# Nanobody replacements at the interface with a Collinsella DUF559 protein

Target, a DUF559 domain-containing protein from Collinsella (possibly one domain of it): MIELSELTEYVDKIPGLRGAKSFTRAAKCITGVAASPLEVQASMLFGLTRLRGGEGLRLTNNVEIRMTRSARLISGLDRRYADILLSNKDGSRECLVECQGKAIHGSIESKISDSDRTTALQAMGYSVVLMTYGQLADPDAFRVVMELIMSYLDVPLKDKTPRQQELERRLREEIFIDWAGI

Starting nanobody (VHH): QVQLQESGGGLVQPGGSLRLSCAASGLTDDVYAFGWFRQAPGKEREFVAMIRWFIDRADYADSVKGRFTISRDNGKNTVYLQMDSLKPEDTAVYYCAAGYGAQGYLNRQEYYASWGQGTQVTVSS

Here is the predicted structure of the unmutated complex.
């Protein structure tokens, strides 16, 4: 398990790194696990402090979850890796985030399997949020997702100050590729 | 429901170590977390540590972080609490507890529905 502070430190130290391909390669070096750009982008927005443009949540990447007998009947799996586990400060409340953007456009079997795995996690009692690129990249959509997550964690979502909003805008410019104009 | 039996308590000098065990029988699919709580004479029962049964993640009370380690052996249906650098203020009856479902406040005694009988830990000064 790799702490977010390690990921942030590594990305900050790579001189001249530009674009999504370079960002993804750097994230792979830090995590030791092949992480999608969406997972890294989400982890930075959730986990970096508000002084770094994020939300400051406690998170764990690539969490192995063993399935209960009931959940296995739904998913057909003994275990599964969840993309992101979020929790409140003392770890007493938790929420899973599953990033949608991996081979989700694959076969119908792949799409059904993803739905079954989500249902299996819900059957174990987890609160599960499905995160898409569009929800993450749009600050207004992201705010709505954050309200949902914070309700699961039983933590009030405070408004960001103008400085914190500016720091978030700067972070977003660094981690997202805006394709301006076509 | 699940039955819990603690063992490993005893008398130890300050700075010493003890390892508590909690054997679970009748473990059902819906048991999600195990916790250790303690109660000193004249005090309220307090959270010490908890571990999730289905993911490798534990959380601790601030007073024991860095000194205590909770672990589990799923093959033996047993939870352990390794207590190092023991202090006189760690003297208490230690209880093992089991909680059901992933929802709730995992560090509060109200989440836990099944309890052991307790084992005494005494750190003599």
């Amino acid at each position: 398990m790799i702490e977010l502070s390690e990921l942030t430190e590594y990305v900050d130290k790579i001189p001249g790194l530009r674009g999504a391909k370079s960002f993804t390669r750097a994230a792979k070096c830090i995590t030791g696990v092949a992480a999608s750009p969406l997972e890294v982008q989400a982890s930075m927005l959730f986990g970096l402090t508000r002084l770094r443009g994020g939300e400051g949540l406690r998170l764990t990447n690539n969490v192995e979850i063993r399935m209960t007998r009931s959940a296995r009947l739904i998913s057909g799996l003994d275990r599964r890796y969840a993309d992101i586990l979020l929790s409140n400060k003392d770890g007493s409340r938790e929420c899973l985030v599953e990033c949608q953007g991996k081979a989700i456009h694959g076969s119908i079997e792949s799409k059904i399997s993803d739905s079954d795995r989500t249902t299996a996690l819900q059957a174990m009692g987890y609160s599960v949020v499905l995160m898409t690129y569009g929800q993450l990249a749009d600050p207004d959509a992201f705010r709505v997702v954050m309200e949902l997550i914070m309700s699961y964690l039983d933590v009030p979502l405070k408004d960001k100050t103008p400085r914190q909003q500016e720091l978030e805008r700067r972070l977003r410019e660094e981690i997202f590729i805006d394709w301006a104009g076509i | 429901q699940v039955q819990l039996q603690e063992s490993g308590g005893g008398l130890v000098q300050p700075g010493g170590s003890l390892r508590l065990s909690c054997a679970a029988s009748g473990l059902t699919d819906d048991v999600y977390a195990f916790g250790w709580f303690r109660q000193a004479p004249g005090k309220e029962r307090e959270f010490v540590a908890m571990i999730r049964w289905f993911i490798d993640r534990a959380d601790y009370a601030d007073s024991v972080k860095g000194r205590f380690t909770i672990s589990r052996d799923n093959g033996k249906n047993t939870v352990y609490l390794q207590m190092d650098s023991l202090k006189p203020e760690d003297t208490a009856v230690y209880y093992c507890a089991a909680g059901y479902g992933a929802q709730g406040y995992l560090n509060r005694q109200e989440y836990y529905a099944s309890w052991g009988q307790g084992t005494q830990v005494t750190v003599s000064s």

The site on the target took in strand residues V63 to R66, L85, S87 and E94, loop residues T68, D90 to R93, G125 to S127 and D154, and helix residues R69 and M124. In the starting design, the binder's CDR1 reached target T68, R69, E94 and Y126. CDR2 lay mainly against the strands, and CDR3 covered the loops around target S92, G125 and D154.

All structures and outcomes here were computed rather than measured, with each effect on binding judged from a model's assessment of the predicted interface. Residues are numbered sequentially along each chain, not by an antibody scheme. Each mutant was made from the running best and compared with it, beginning with the starting design.

## CDR3 and CDR1 beside target R93 and R69

G104->T, in the binder's CDR3, was computed to be strongly unfavorable. The glycine had only grazed target S92 and R93, and with threonine there the nanobody could not be placed with confidence. A branched side chain may have crowded the loop or restricted its backbone, though there were no reliable new contacts to show this.

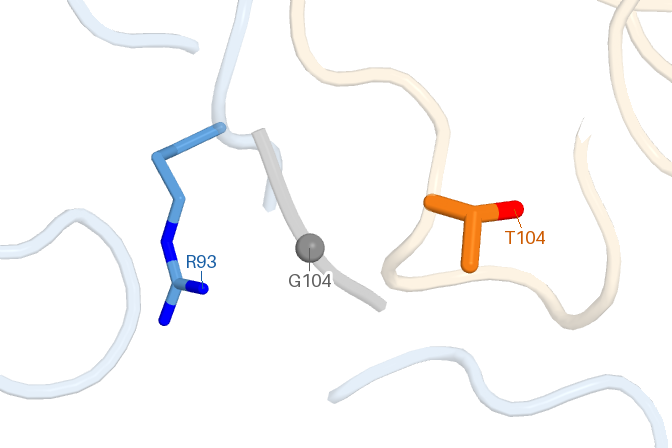
G104->T near target R93, with the mutant laid onto the earlier design's pose, the old side chain in gray, the new in orange and the target's residues in blue. Throughout, dashed lines are the polar contacts of just the one model drawn; some don't hold up in repeat predictions, and the text doesn't count them.

With D29->Y in CDR1, the nanobody was predicted to bind far more weakly. The aspartate had rested against target T68 and R69 and hydrogen-bonded to the R69 backbone. The mutant had no dependable pose, so it is only an inference that a bulky ring could not stand in for this short polar contact.

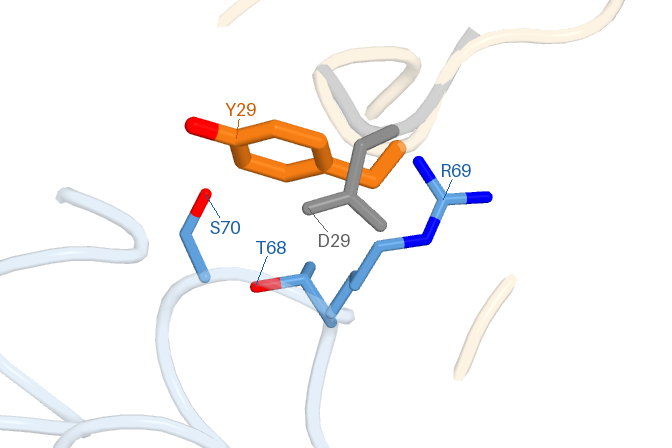
D29->Y laid onto the earlier design's pose, with target T68, R69 and S70.

The CDR3 mutant G104->L was expected to be a much weaker binder. As with threonine, glycine's light touch on target S92 and R93 gave way to an uncertain binding mode. That a polar and a hydrophobic replacement fared alike suggested a problem of space or backbone shape.

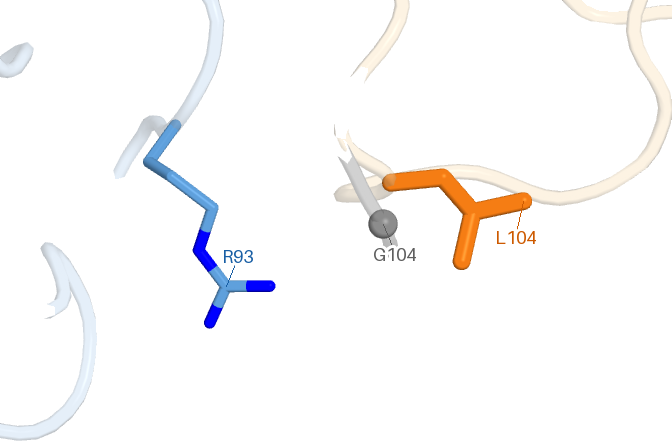
G104->L beside target R93.

## CDR2 along the strands and the G91 loop

R52->N in CDR2 was computed to be highly unfavorable, and the starting design remained the running best. The arginine had formed a salt bridge with target E94 and a hydrogen bond to the backbone of target G91. Asparagine has neither its charge nor its reach, which may explain the result, although the mutant's placement was too uncertain to confirm it.

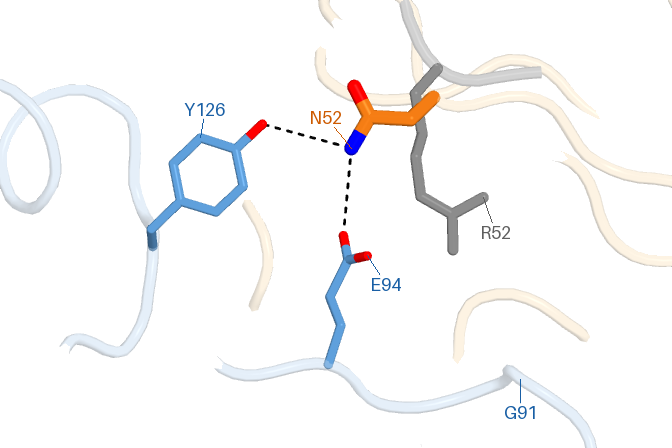
R52->N with target G91, E94 and Y126.

The CDR2 mutant F54->N was predicted to bind more tightly and became the running best. Phenylalanine had lain against target R66, T68 and M124. Asparagine kept the packing with R66 and M124, along with the main-chain hydrogen bond to R66.

Elsewhere, binder A102 gained a backbone hydrogen bond with target G125, binder Y32 packed against target E94 but lost its bond to target Y126, and binder D29 let go of target R69. The phenyl ring appeared dispensable, but these mixed changes gave no single reason for the gain.

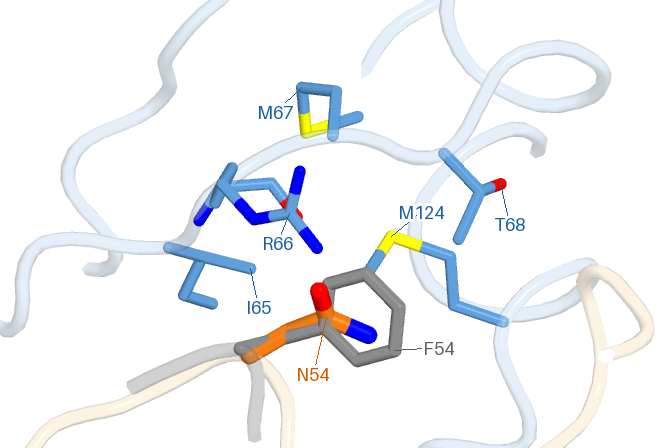
F54->N with target I65 to T68 and M124.

D59->I, also in CDR2, was computed to be strongly favorable and was carried forward with N54. The aspartate's salt bridge with target R58 disappeared, and isoleucine settled against target G91 and S92. Binder R57 changed partners too: it left the like-charged target R58, gave up a hydrogen bond to target S87 and formed a salt bridge with target E94. It also took over from binder R52 in bonding to the target G91 backbone. The benefit plausibly came from both the new packing and the better electrostatic setting of this neighboring arginine.

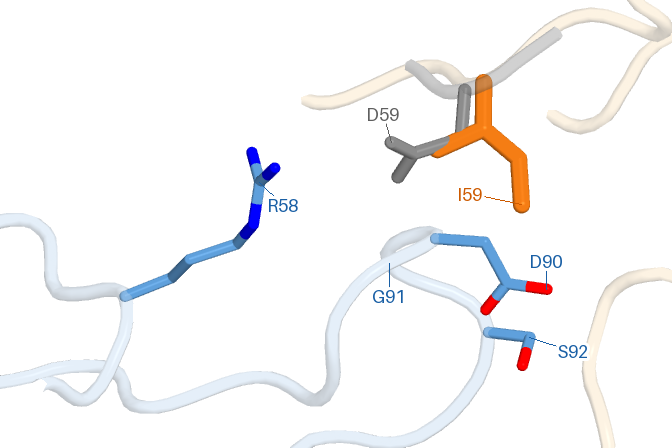
D59->I with target R58, D90, G91 and S92.

R57->Y in the same loop gave a mutant expected to be a far weaker binder. Tyrosine kept the hydrogen bond to the target G91 backbone and lay against target L85 and E94, but the salt bridge to E94 was gone. Aromatic packing seemed a poor substitute for a positive charge beside that carboxylate.

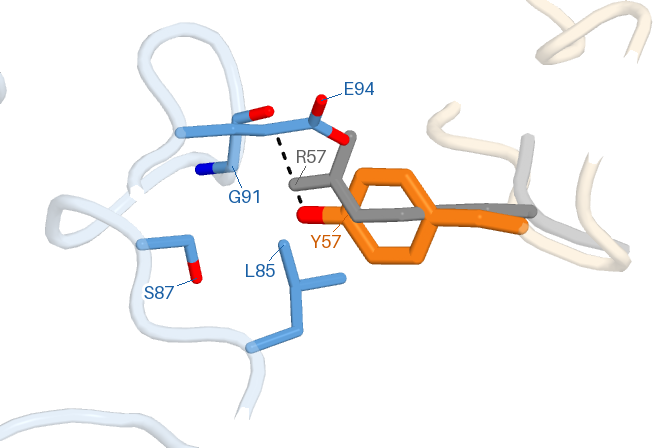
R57->Y among target L85, S87, G91 and E94.

Back at binder position 54, N54->H was computed to be favorable, so the running best now carried H54 and I59. Histidine preserved the main-chain bond with target R66 and the contact with target M124, though it no longer packed against R66. In CDR3, binder Q103 gained a hydrogen bond to the target G125 backbone. A compact polar ring may suit this spot, but the local contacts did not account for the improvement.

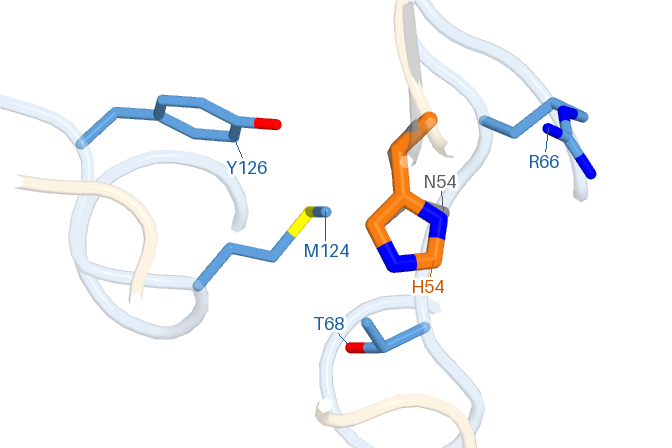
N54->H with target R66, T68, M124 and Y126.

## CDR1 against target M124 and Y126

The CDR1 mutant Y32->D was predicted to bind more weakly. Tyrosine had covered target M124 and Y126 and hydrogen-bonded to the M124 backbone, whereas aspartate scarcely reached M124. Binder I55 and A102 also lost their packing against target Y126, and binder Q103 lost its bond to target G125. The ring probably helped hold together a largely nonpolar cluster that a short, charged side chain could not support.

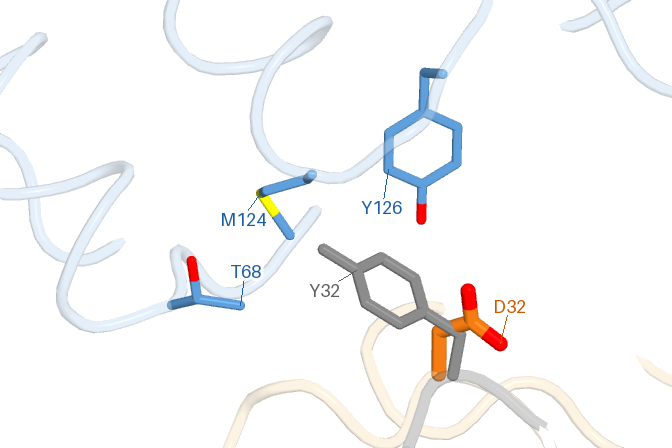
Y32->D with target T68, M124 and Y126.

## CDR3 over target S92, R93 and D154

L106->H in CDR3 was computed to be very unfavorable. Histidine retained leucine's main-chain bond with target S92 and its packing against target S92 and E94, and it added a hydrogen bond to the S92 backbone. Binder R57, however, stopped packing against target E94. The polar ring may have disturbed the surroundings of that charge pair, but the contacts hardly explained so large a loss.

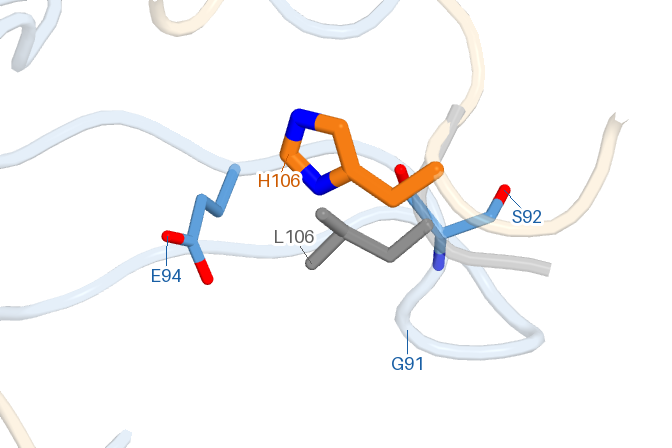
L106->H beside target G91, S92 and E94.

Next door in the binder, Y105->R was expected to make a much weaker binder. Like tyrosine, arginine lay against target R93 and D154, and it formed a salt bridge with D154 and a hydrogen bond to its backbone. Meanwhile, binder D29 lost its bond to target R69 and binder Y32 came off target M124. The CDR1 shift, or a positive charge placed beside target R93, may have outweighed the new salt bridge.

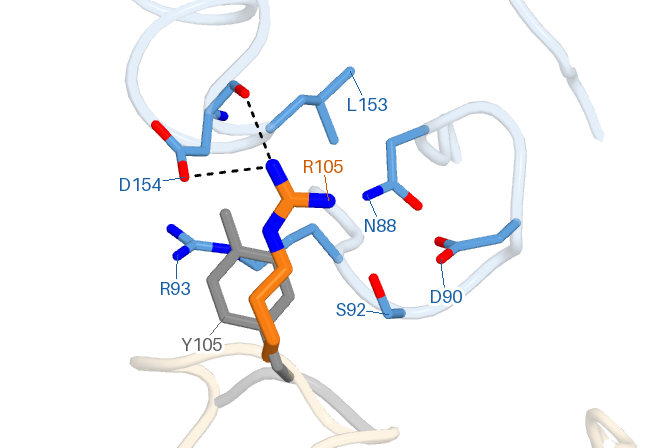
Y105->R with target residues including S92, R93, L153 and D154.

The nanobody carrying G104->S was predicted to bind far more weakly. In the running best, the glycine backbone hydrogen-bonded to target R93, while serine only brushed target S92 and R93. The CDR1 bonds to target R69 and M124 were lost as well. Taken with threonine and leucine, this suggested that the loop depends on glycine's small size or backbone freedom.

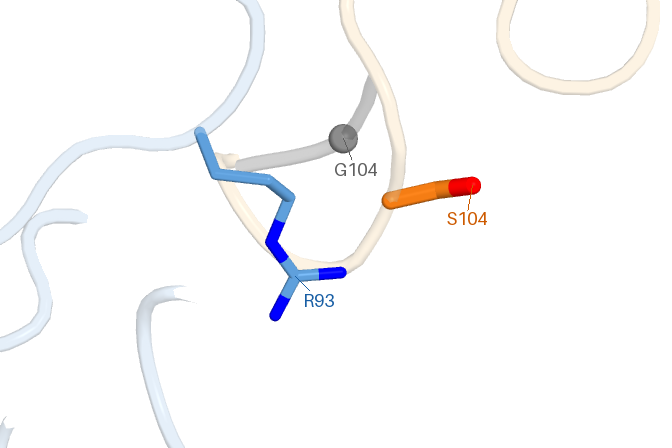
G104->S next to target R93.

## CDR2 and CDR3 around target Y126

I55->S in CDR2 was computed to be strongly unfavorable. Isoleucine had packed against target I65 and Y126, but serine made only glancing contact with target V63 to R66 and Y126. Binder Y32 again lost its hold on target M124. A small hydroxyl side chain probably left this hydrophobic patch poorly covered.

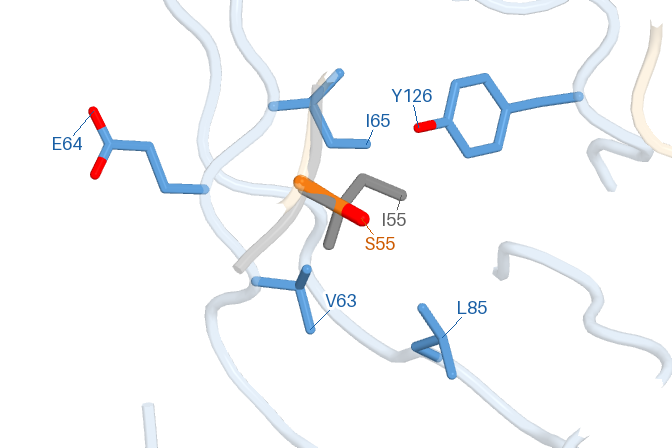
I55->S with target V63, E64, I65, L85 and Y126.

The CDR3 mutant A102->M was expected to be a weaker binder. Alanine had sat against target G125 and Y126. Methionine spread across target E94, C95, L96, Y126 and S127 and made a main-chain bond with G125, but binder Y32 parted from target M124 and binder D29 exchanged its bond to target R69 for bonds to T68 and S70. The longer side chain may have won its extra contacts at the expense of the fit elsewhere.

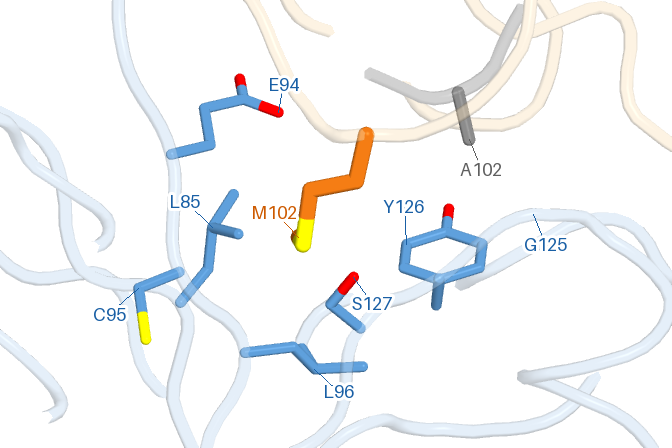
A102->M with target L85, E94 to L96 and G125 to S127.

## CDR2 facing target E64 and E94

With D56->G in CDR2, the design was predicted to bind much more weakly. The aspartate had only skimmed target E64, and glycine made no consistent contact, so direct interactions explained little. Binder W53 did lose its backbone hydrogen bond to target R66, and binder Y32 left target M124. The aspartate may have helped shape CDR2, with glycine making the loop too flexible.

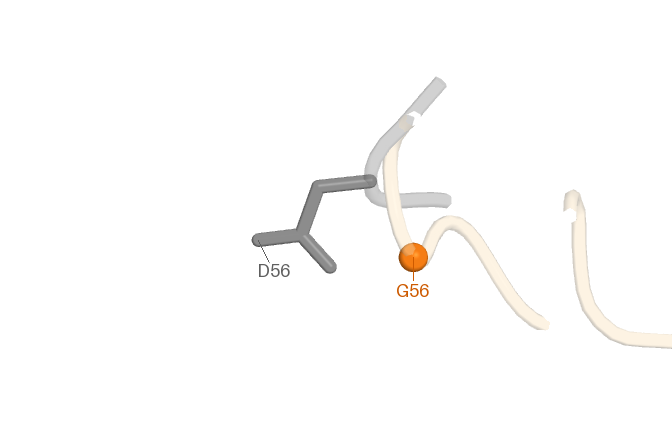
D56->G, with no target residue near enough to be drawn.

The adjacent CDR2 replacement R57->I was computed to be highly unfavorable. Arginine had packed against target L85, G91 and E94, with a hydrogen bond to the G91 backbone and a salt bridge to E94. Isoleucine kept only the L85 contact, and the bond from binder W53 to target R66 was lost. Hydrophobic contact alone apparently could not replace the work of the charged tip.

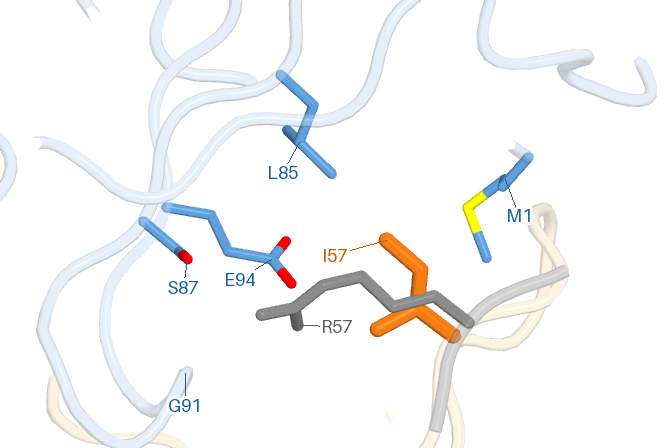
R57->I with target M1, L85, S87, G91 and E94.

At the same binder position, R57->H was expected to give a far weaker binder. Histidine touched target L85 and E94 and hydrogen-bonded to E94, but made neither the salt bridge nor the bond to target G91. Binder W53 lost its bond to target R66, and relief of the like-charge approach between binder R72 and target R66 did not compensate. Together, tyrosine, isoleucine and histidine pointed to a need for arginine's charge and reach.

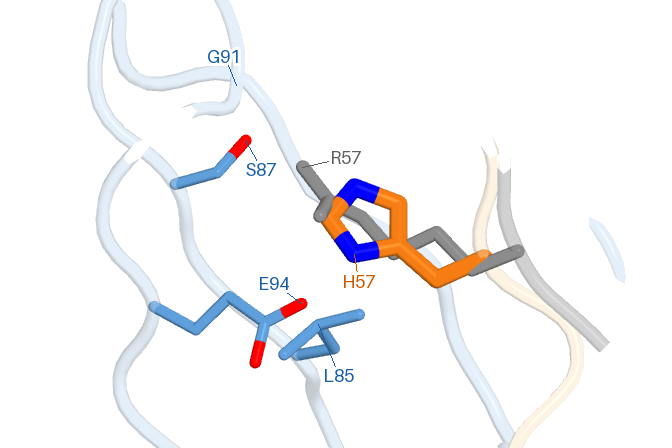
R57->H among target L85, S87, G91 and E94.

## The interface as a whole

The overall best design carried F54->H, reached by way of asparagine, and D59->I. It was predicted to bind far more tightly than the starting nanobody, and its interface was modelled with confidence.

Final sequence: QVQLQESGGGLVQPGGSLRLSCAASGLTDDVYAFGWFRQAPGKEREFVAMIRWHIDRAIYADSVKGRFTISRDNGKNTVYLQMDSLKPEDTAVYYCAAGYGAQGYLNRQEYYASWGQGTQVTVSS

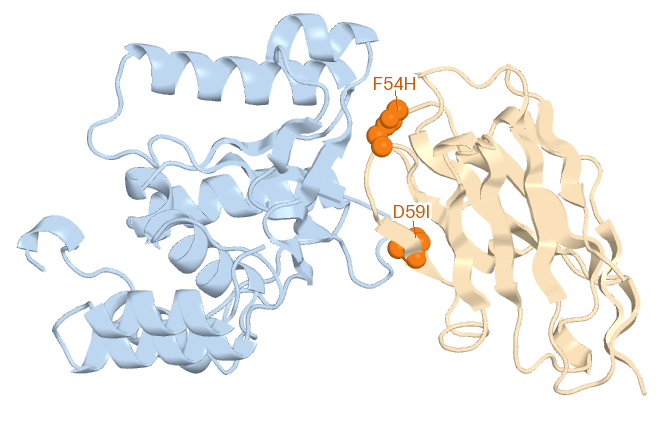
The whole final complex, with the target in pale blue, the binder in pale orange and the side chains that differ from the start as orange spheres.

The predictions favored long, positive side chains facing target E94, supplied by binder R52 and R57. Nearby, they preferred aliphatic residues against the target's G91 and S92: isoleucine over aspartate at binder position 59, and leucine over histidine at 106. Around target I65, M124 and Y126, they favored the binder's aromatic Y32, hydrophobic I55 and small A102. At binder position 54, where the backbone paired with target R66, histidine ranked above asparagine and asparagine above phenylalanine.

They also favored keeping the binder's short, polar D29 by target R69, its Y105 across target R93 and D154, and its G104 and D56, which probably shaped their loops. The changes to avoid, on these predictions, were removing either CDR2 arginine, shrinking binder Y32 or I55 to a small polar residue, putting glycine at 56, and adding bulk at 29, 102 or 104. An added contact was a poor guide by itself: gaining a salt bridge at binder position 105 came with a large predicted loss, while giving one up at 59 came with a large predicted gain.